The starting design was an antibody Fv modelled against an antibiotic biosynthesis monooxygenase from Paenibacillus, with its long CDR-H3 reaching between the target's helices and strands.

Target sequence: MIAVTNRLRTRKGEGNHLKQRFAKPKRVHHMPGFVSLELMTSTQSEEYDEYVVRTVWQDRESFEGWVNSQQFKEGHARREKADDSIIEFKVTIYDIVHHHLPAESEESVAAATGEQS

Starting design: VH: QVQLQESGPGLVKPSETLSLTCTVSGGSGSISSIDWGWIRQPPGKGLEWIGSIYFNGKTYYNPSLKSRVTISVDTSKNQFSLKMNSMTAADTAVYYCARILVFPTDSLRGEVAYYFGYWGQGTLVTVSS VL: QSALTQPPSVSGAPGQRVAISCTGSSANSRSRLTAHWYQQLPRTAPKLLIYGNNIRASGVPDRFSGSQSGTSASLVITGLQPEDEADYFCQSFDYSLDADVFGTGTKVTVL

Backbone model:
Amino acid sequence: MIAVTNRLRTRKGEGNHLKQRFAKPKRVHHMPGFVSLELMTSTQSEEYDEYVVRTVWQDRESFEGWVNSQQFKEGHARREKADDSIIEFKVTIYDIVHHHLPAESEESVAAATGEQS
Amino acid sequence: QVQLQESGPGLVKPSETLSLTCTVSGGSGSISSIDWGWIRQPPGKGLEWIGSIYFNGKTYYNPSLKSRVTISVDTSKNQFSLKMNSMTAADTAVYYCARILVFPTDSLRGEVAYYFGYWGQGTLVTVSS
Amino acid sequence: QSALTQPPSVSGAPGQRVAISCTGSSANSRSRLTAHWYQQLPRTAPKLLIYGNNIRASGVPDRFSGSQSGTSASLVITGLQPEDEADYFCQSFDYSLDADVFGTGTKVTVL
Repeated sequence: MIAVTNRLRTRKGEGNHLKQRFAKPKRVHHMPGFVSLELMTSTQSEEYDEYVVRTVWQDRESFEGWVNSQQFKEGHARREKADDSIIEFKVTIYDIVHHHLPAESEESVAAATGEQS
Repeated sequence: QVQLQESGPGLVKPSETLSLTCTVSGGSGSISSIDWGWIRQPPGKGLEWIGSIYFNGKTYYNPSLKSRVTISVDTSKNQFSLKMNSMTAADTAVYYCARILVFPTDSLRGEVAYYFGYWGQGTLVTVSS
Repeated sequence: QSALTQPPSVSGAPGQRVAISCTGSSANSRSRLTAHWYQQLPRTAPKLLIYGNNIRASGVPDRFSGSQSGTSASLVITGLQPEDEADYFCQSFDYSLDADVFGTGTKVTVL
């Protein structure tokens, strides 16, 4: 699995409109190999606000298939006008090496393995 | 793998029209659902974008080439083409066809960038009398 | 005329690090650059190396990396190899011209 992050930075207070974009679902969650999408924000810096769109895909081919799909391109069919509020962006592709879920109870784990303590 | 092959005349007389064709093979899906571009390179010099045709049929051209350029798609032959009128010696170059790919620059605003992911081998066009 | 500016040449010994700058004009109506990078070996077609400032194309070694700050982008080659001797071009979109624009090109020489 891979994670793809699109990190956007805006001048302070100029990015609130960006949150509305994920209030309405898009067709990405129906794409082959899609796992999840999250929008994360941070106002911790005094110089900028930060927004991270994090998507998880089964593999890089699935992500690239989405971006170059007709469904994606129809939603982005034009050279769009600039968003002057965005001063920096960075896309990073990660391999997800480990994925840990909440621990089960020790009693439940022991029962599943047939072990006694 | 997508493969691109340019074809057309290697020699064109001044004031005549250049016609080049790019044949697409090895891919899946319709050629009309993909974005295509033409780029040229004068010998010993840099790269110059000529124009692009997108999946929705819209075309965009380098302003310096004015209206003498036309790009079109022939889906029945898996080909797209470049026509350039009024050729001069300054148009002597290697001409490349390319597949355009899309990259999201702002997933929140739907902004994208376009880049040339796959290139043909290029064909030299000489403009000489 | 609104070309992306690159140094005409850079050189390094095998194993060294070289960096290639790509600088756009602030008059392009945007405060940030989205650059893509291409390698052109002698007498061959350009080949995609990096797209979206920092994403390596499939099969490109991780000694190639890209970054961006403001209206400038950079391609870095670490662990320079003889086969890296080539011309390198950046490319971006110029919103004032409504046109794709290539950089002036940089010849990398391996000493």

Antibody residues are marked VH or VL and numbered sequentially along each chain; unmarked residues belong to the target. In CDR-H3, VH Leu108 sat among Leu8, Leu18, Phe22, Leu39 and Val53, while VH Val102 and VH Val112 rested against Phe72. VH Asp35 formed a salt bridge with Lys73, and VL covered much of the stretch from Ile86 to Ile93. All structures and binding effects described here were computed, not measured.

## Design 1

Our calculations indicated that VH Arg109→Asn, VH Val112→Asn and VL Arg30→Tyr together were roughly neutral toward complex formation. VH Asn109 gave up a salt bridge to Asp83 and a hydrogen bond to His17, but also removed a positive charge beside Arg21, which may have compensated. VH Asn112 still met Phe72 and His76, while VL Tyr30 lost contact with Ala82. The starting design remained the baseline.

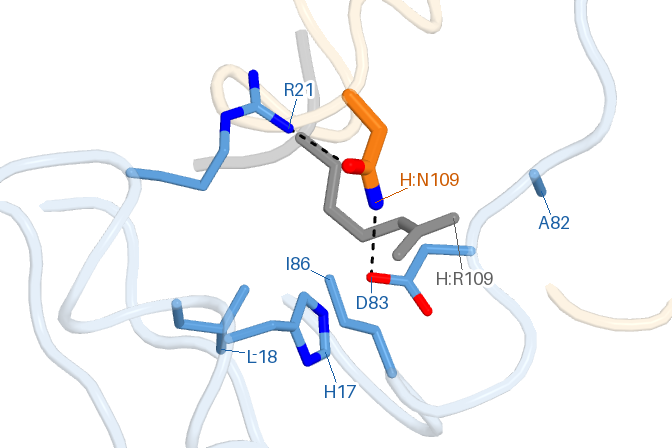
VH Arg109→Asn, with the old side chain in gray, the new in orange, and target residues including His17, Arg21 and Asp83 in blue. Here and below, any dashes link polar atoms that lie close in one sampled model; a bond that most other predictions lack is treated as absent in the text.

## Design 2

For VH Asp35→Asn, VH Arg109→Lys and VL Phe93→Trp, predicted binding held about steady, and the baseline stood. The salt bridges to Lys73 and Asp83 disappeared. Possibly offsetting this, the larger ring of VL Trp93 reached Arg78 as well as Arg79, and VH Asp106 paired with Arg21.

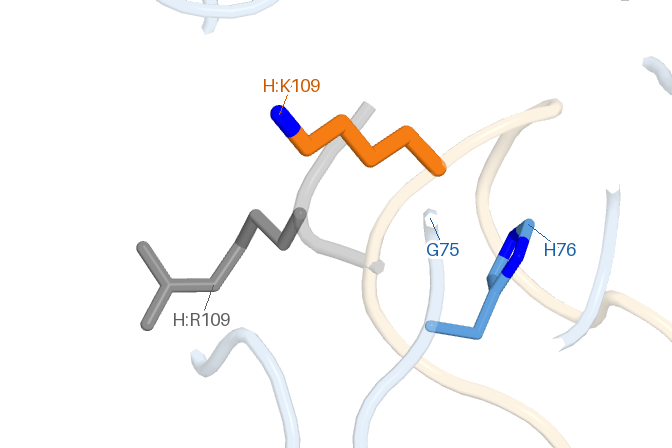
VH Arg109→Lys near Gly75 and His76, with the old binder laid onto the new pose.

## Design 3

The VH Phe103→Glu variant was predicted to be a worse binder than the baseline and was dropped. The phenylalanine had lain against Val91. A carboxylate probably suits that nonpolar surface poorly, but the variant could not be placed reliably, so its contacts offered no confirmation.

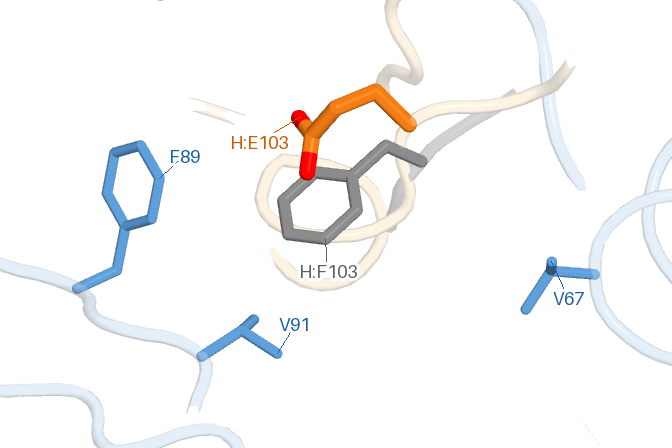
VH Phe103→Glu with Val67, Phe89 and Val91.

## Design 4

The Fv with VH Arg109→Asp, VH Val112→His and VH Tyr114→Phe was expected to bind about as avidly as the baseline, which stayed. VH Asp109 traded the His17 and Asp83 contacts for a backbone hydrogen bond to Arg21. VH His112 remained against Phe72 and His76, and VH Phe114 settled on Arg78, which the tyrosine had only grazed. VH Leu108 lost Leu8 and Leu18, so gains and losses may have cancelled.

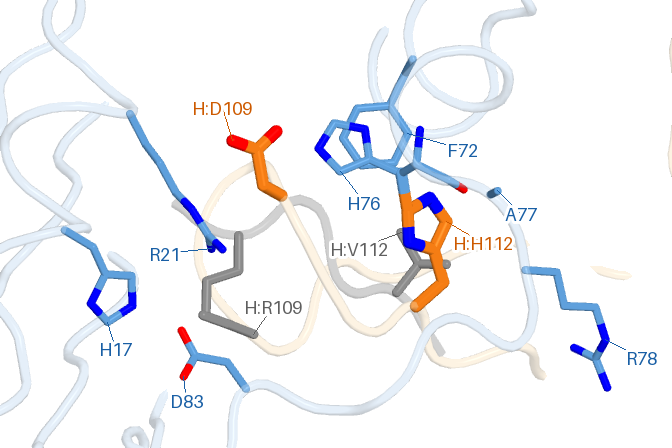
VH Arg109→Asp and VH Val112→His with Arg21, Phe72, His76 and Asp83.

## Design 5

Computed binding strength with VH Ser107→Asn, VH Gly110→Ser and VH Tyr114→Glu was higher than for the baseline. All three original residues had made only glancing contact. Now VH Asn107 pressed against Val53, VH Ser110 met His76 and shared a backbone hydrogen bond with Ala77, and VH Glu114 formed salt bridges with Arg78 and Arg79. VH Asp35 also paired with Arg78.

Matching this basic loop with acidic side chains was a plausible source of the gain, although no mutation was tested alone. All three were carried into the new baseline.

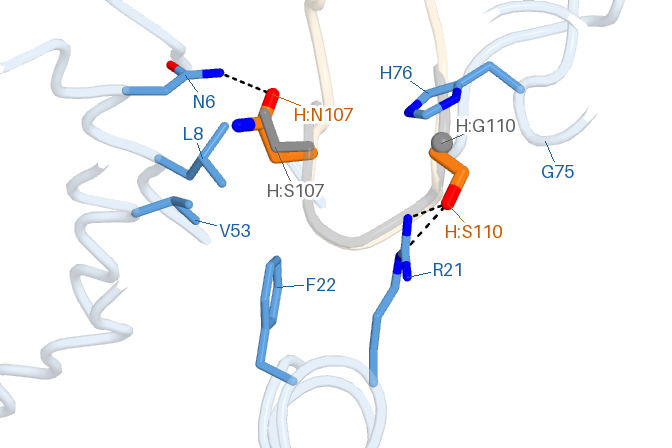
VH Ser107→Asn and VH Gly110→Ser with Asn6, Phe22, Val53 and His76.

## Design 6

Our calculations indicated that VH Asp35→Val, VH Val112→His and VL Gly52→Ile strongly disfavored complex formation. VH Val35 could not keep the salt bridges to Lys73 and Arg78, and VH His112 retained Arg78 but lost Phe72, His76 and Ala77. VL Ile52 added a contact with Phe89, and the Fv shifted. Lost charge pairing and added bulk could both have contributed. None of the mutations was kept.

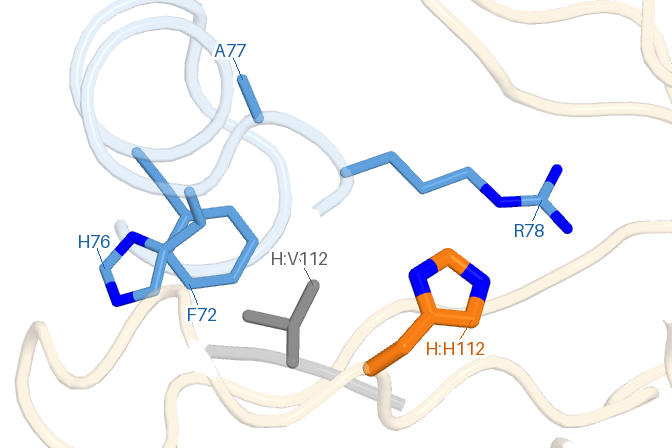
VH Val112→His with Phe72, His76, Ala77 and Arg78.

## Design 7

For VH Tyr60→Lys, predicted binding was far lower than for the baseline, which was retained. The tyrosine had rested on Arg79, whereas the lysine brought a positive charge close to Arg78. The salt bridge from VH Asp35 to Arg78 vanished, as did VH Tyr54's packing on Arg78 and hydrogen bond to Arg79. Repulsion probably unsettled the network around both arginines.

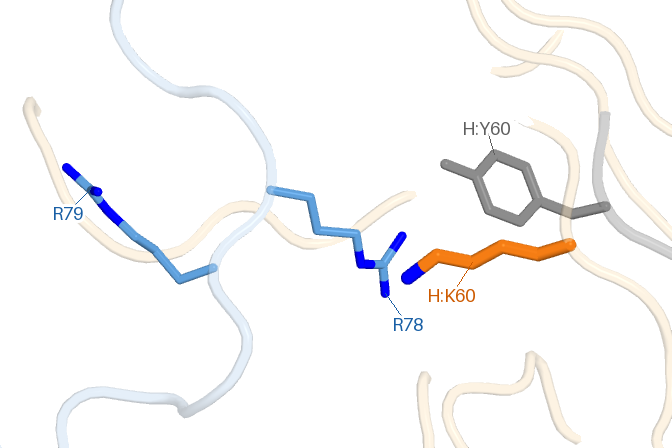
VH Tyr60→Lys with Arg78 and Arg79.

## Design 8

The variant with VH Asp35→Gly, VL Arg56→His and VL Phe93→Asn was modelled as a far worse binder than the baseline and was discarded. VH Gly35 lost the bridges to Lys73 and Arg78, VL His56 the backbone hydrogen bond to Arg60, and VL Asn93 the packing against Arg79. The Fv moved on the target, perhaps because three attachment points went at once.

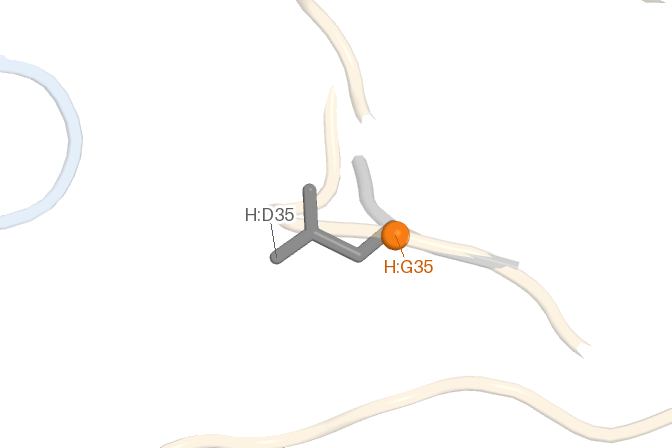
VH Asp35→Gly, with the old binder laid onto the new pose and no target residue close enough to draw.

## Design 9

The Fv with VH Tyr54→Phe, VH Val102→Gly and VL Ile55→Val was expected to bind less avidly than the baseline. Lacking the hydroxyl, VH Phe54 lost its hydrogen bond to Arg79 and most of its arginine packing. VH Val102 had touched Val67, Asn68, Phe72 and Lys73, but glycine merely brushed Val67. VL Val55 kept Val91 and lost Ile93. The trimmed side chains probably left a looser fit, and they were not adopted.

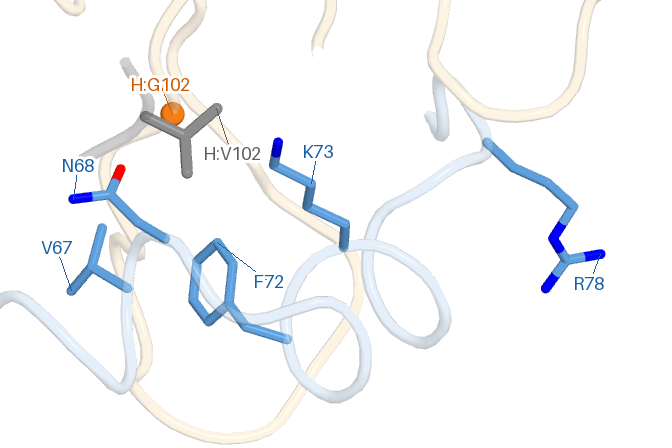
VH Val102→Gly with Val67, Asn68, Phe72 and Lys73.

## Design 10

Predicted binding strength with VH Tyr54→Leu, VH Arg109→Lys and VL Tyr51→Gly was lower than for the baseline, which stayed. VH Leu54 held Arg78 but not Arg79. VH Lys109 exchanged the Asp83 salt bridge for contacts with Arg21 and Ala77, and in the framework VL Gly51 lost hydrogen bonds to Arg60 and Glu64. The missing tyrosines were plausible causes, though neither was isolated.

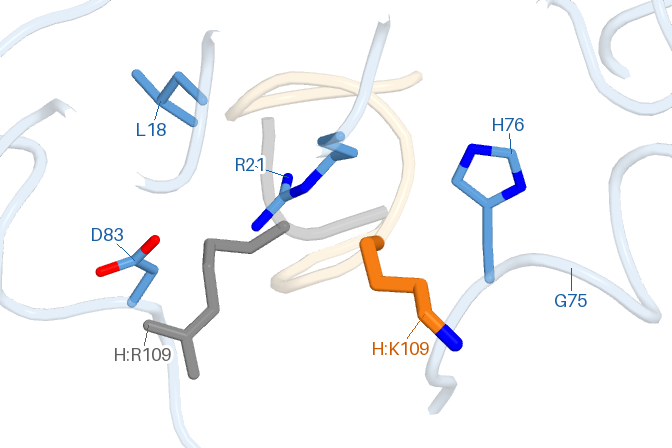
VH Arg109→Lys with Arg21, His76 and Asp83.

## Design 11

Our calculations indicated that VH Leu108→Phe was about neutral toward complex formation. The ring kept Phe22 and met Arg21 and Val53 in place of the target's Leu8, Leu18 and Tyr51. This largely nonpolar site apparently accommodated either hydrophobic shape. The baseline kept its leucine.

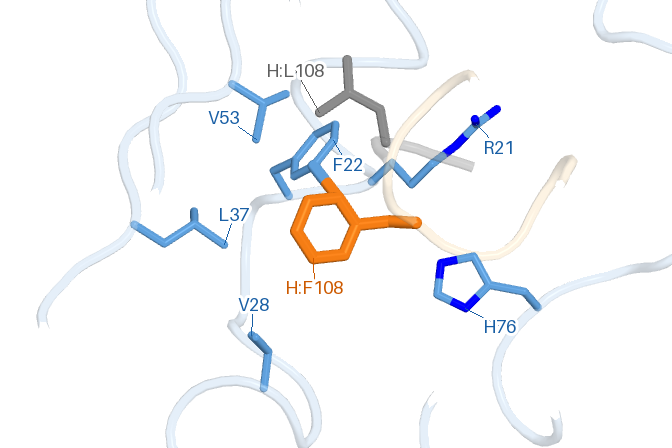
VH Leu108→Phe with Arg21, Phe22 and Val53, the old binder laid onto the new pose.

## Design 12

For VH Val102→Tyr, VL Arg32→Gly and VL Asp98→Asn, computed binding was lower, leaving the baseline unchanged. VH Tyr102 kept Phe72, Lys73 and the backbone bond to Asn68 but lost Val67. VL Gly32 gave up packing against Ile86 and Phe89, and uncharged VL Asn98 lost the salt bridge and hydrogen bond to Arg79. The pose also shifted, and any of these changes could have mattered.

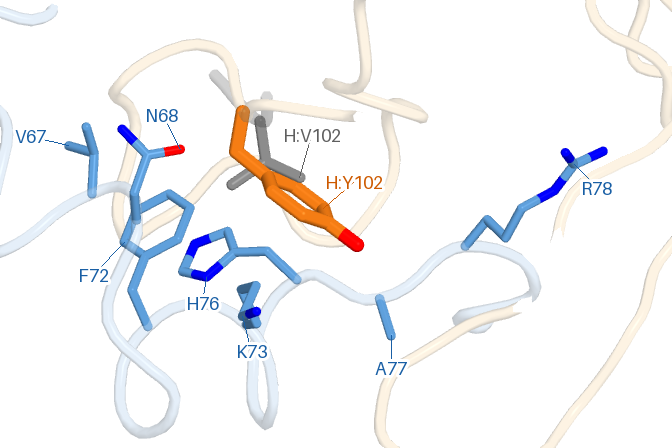
VH Val102→Tyr with Val67, Asn68, Phe72 and Lys73.

## Design 13

The variant with VH Asn107→Trp, VL Arg30→His and VL Tyr95→Gln was predicted to be a worse binder than the baseline and was set aside. VH Trp107 reached beyond Val53 to Val4, Asn6, Thr55, Phe63 and Trp66. However, VL His30 left Lys81 and Ala82, VL Gln95 left Arg79 and Glu80, and VH Val112 lost His76 and Ala77. A weaker hold on this loop may have outweighed the extra packing.

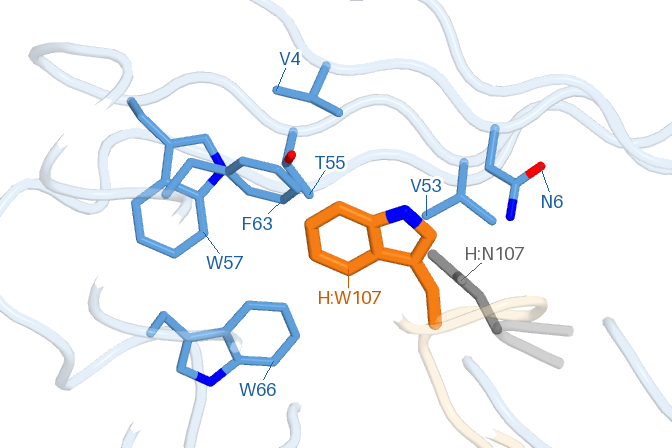
VH Asn107→Trp with Asn6, Val53, Phe63 and Trp66.

## Design 14

The Fv with VH Glu111→Gly was expected to bind more avidly than the baseline, and the mutation was kept. The glutamate had touched Ala82 and glycine made no lasting contact, so direct contacts did not explain the gain. Glycine may have let CDR-H3 settle differently: the backbone bond to Ala77 passed from VH Ser110 to VH Arg109, and VH Leu108 exchanged Leu8 for Arg21. Removing a negative charge near Asp83 might also have helped.

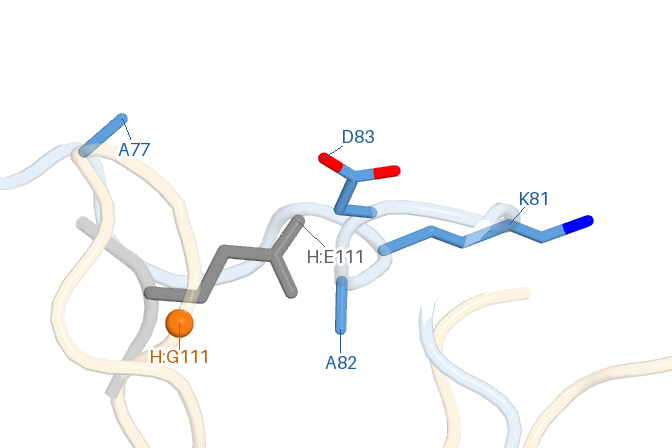
VH Glu111→Gly with Ala77, Lys81, Ala82 and Asp83.

## The best design

Design 14 was the best overall and was predicted to bind far better than the start. It carried VH Ser107→Asn, VH Gly110→Ser, VH Glu111→Gly and VH Tyr114→Glu.

Final sequence: VH: QVQLQESGPGLVKPSETLSLTCTVSGGSGSISSIDWGWIRQPPGKGLEWIGSIYFNGKTYYNPSLKSRVTISVDTSKNQFSLKMNSMTAADTAVYYCARILVFPTDNLRSGVAEYFGYWGQGTLVTVSS VL: QSALTQPPSVSGAPGQRVAISCTGSSANSRSRLTAHWYQQLPRTAPKLLIYGNNIRASGVPDRFSGSQSGTSASLVITGLQPEDEADYFCQSFDYSLDADVFGTGTKVTVL

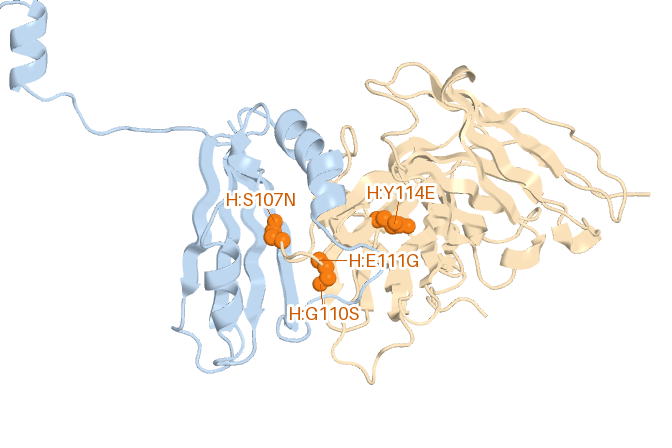
The final complex, with the target pale blue, the binder pale orange and side chains that differ from the start as orange spheres.

## What the predictions favored

The predictions favored surrounding Arg78 and Arg79 with acidic side chains (VH Asp35, VH Glu114, VL Asp98) and aromatic ones (VH Tyr54, VH Tyr60, VL Phe93, VL Tyr95). Nonpolar packing came from VH Val102 and VH Val112 on Phe72, VH Phe103 on Phe89 and Val91, and leucine or phenylalanine at VH 108 on Phe22. VH Asn107, VH Ser110 and VL Tyr51 supplied hydrogen bonds. Glycine was preferred to glutamate at VH 111, while VH 109 appeared tolerant of several polar side chains.

Single mutations argued against a positive charge at VH 60 and a negative one at VH 103. Combined mutations suggested, less firmly, against trimming packed side chains or removing VH Asp35 once it bridged both Lys73 and Arg78.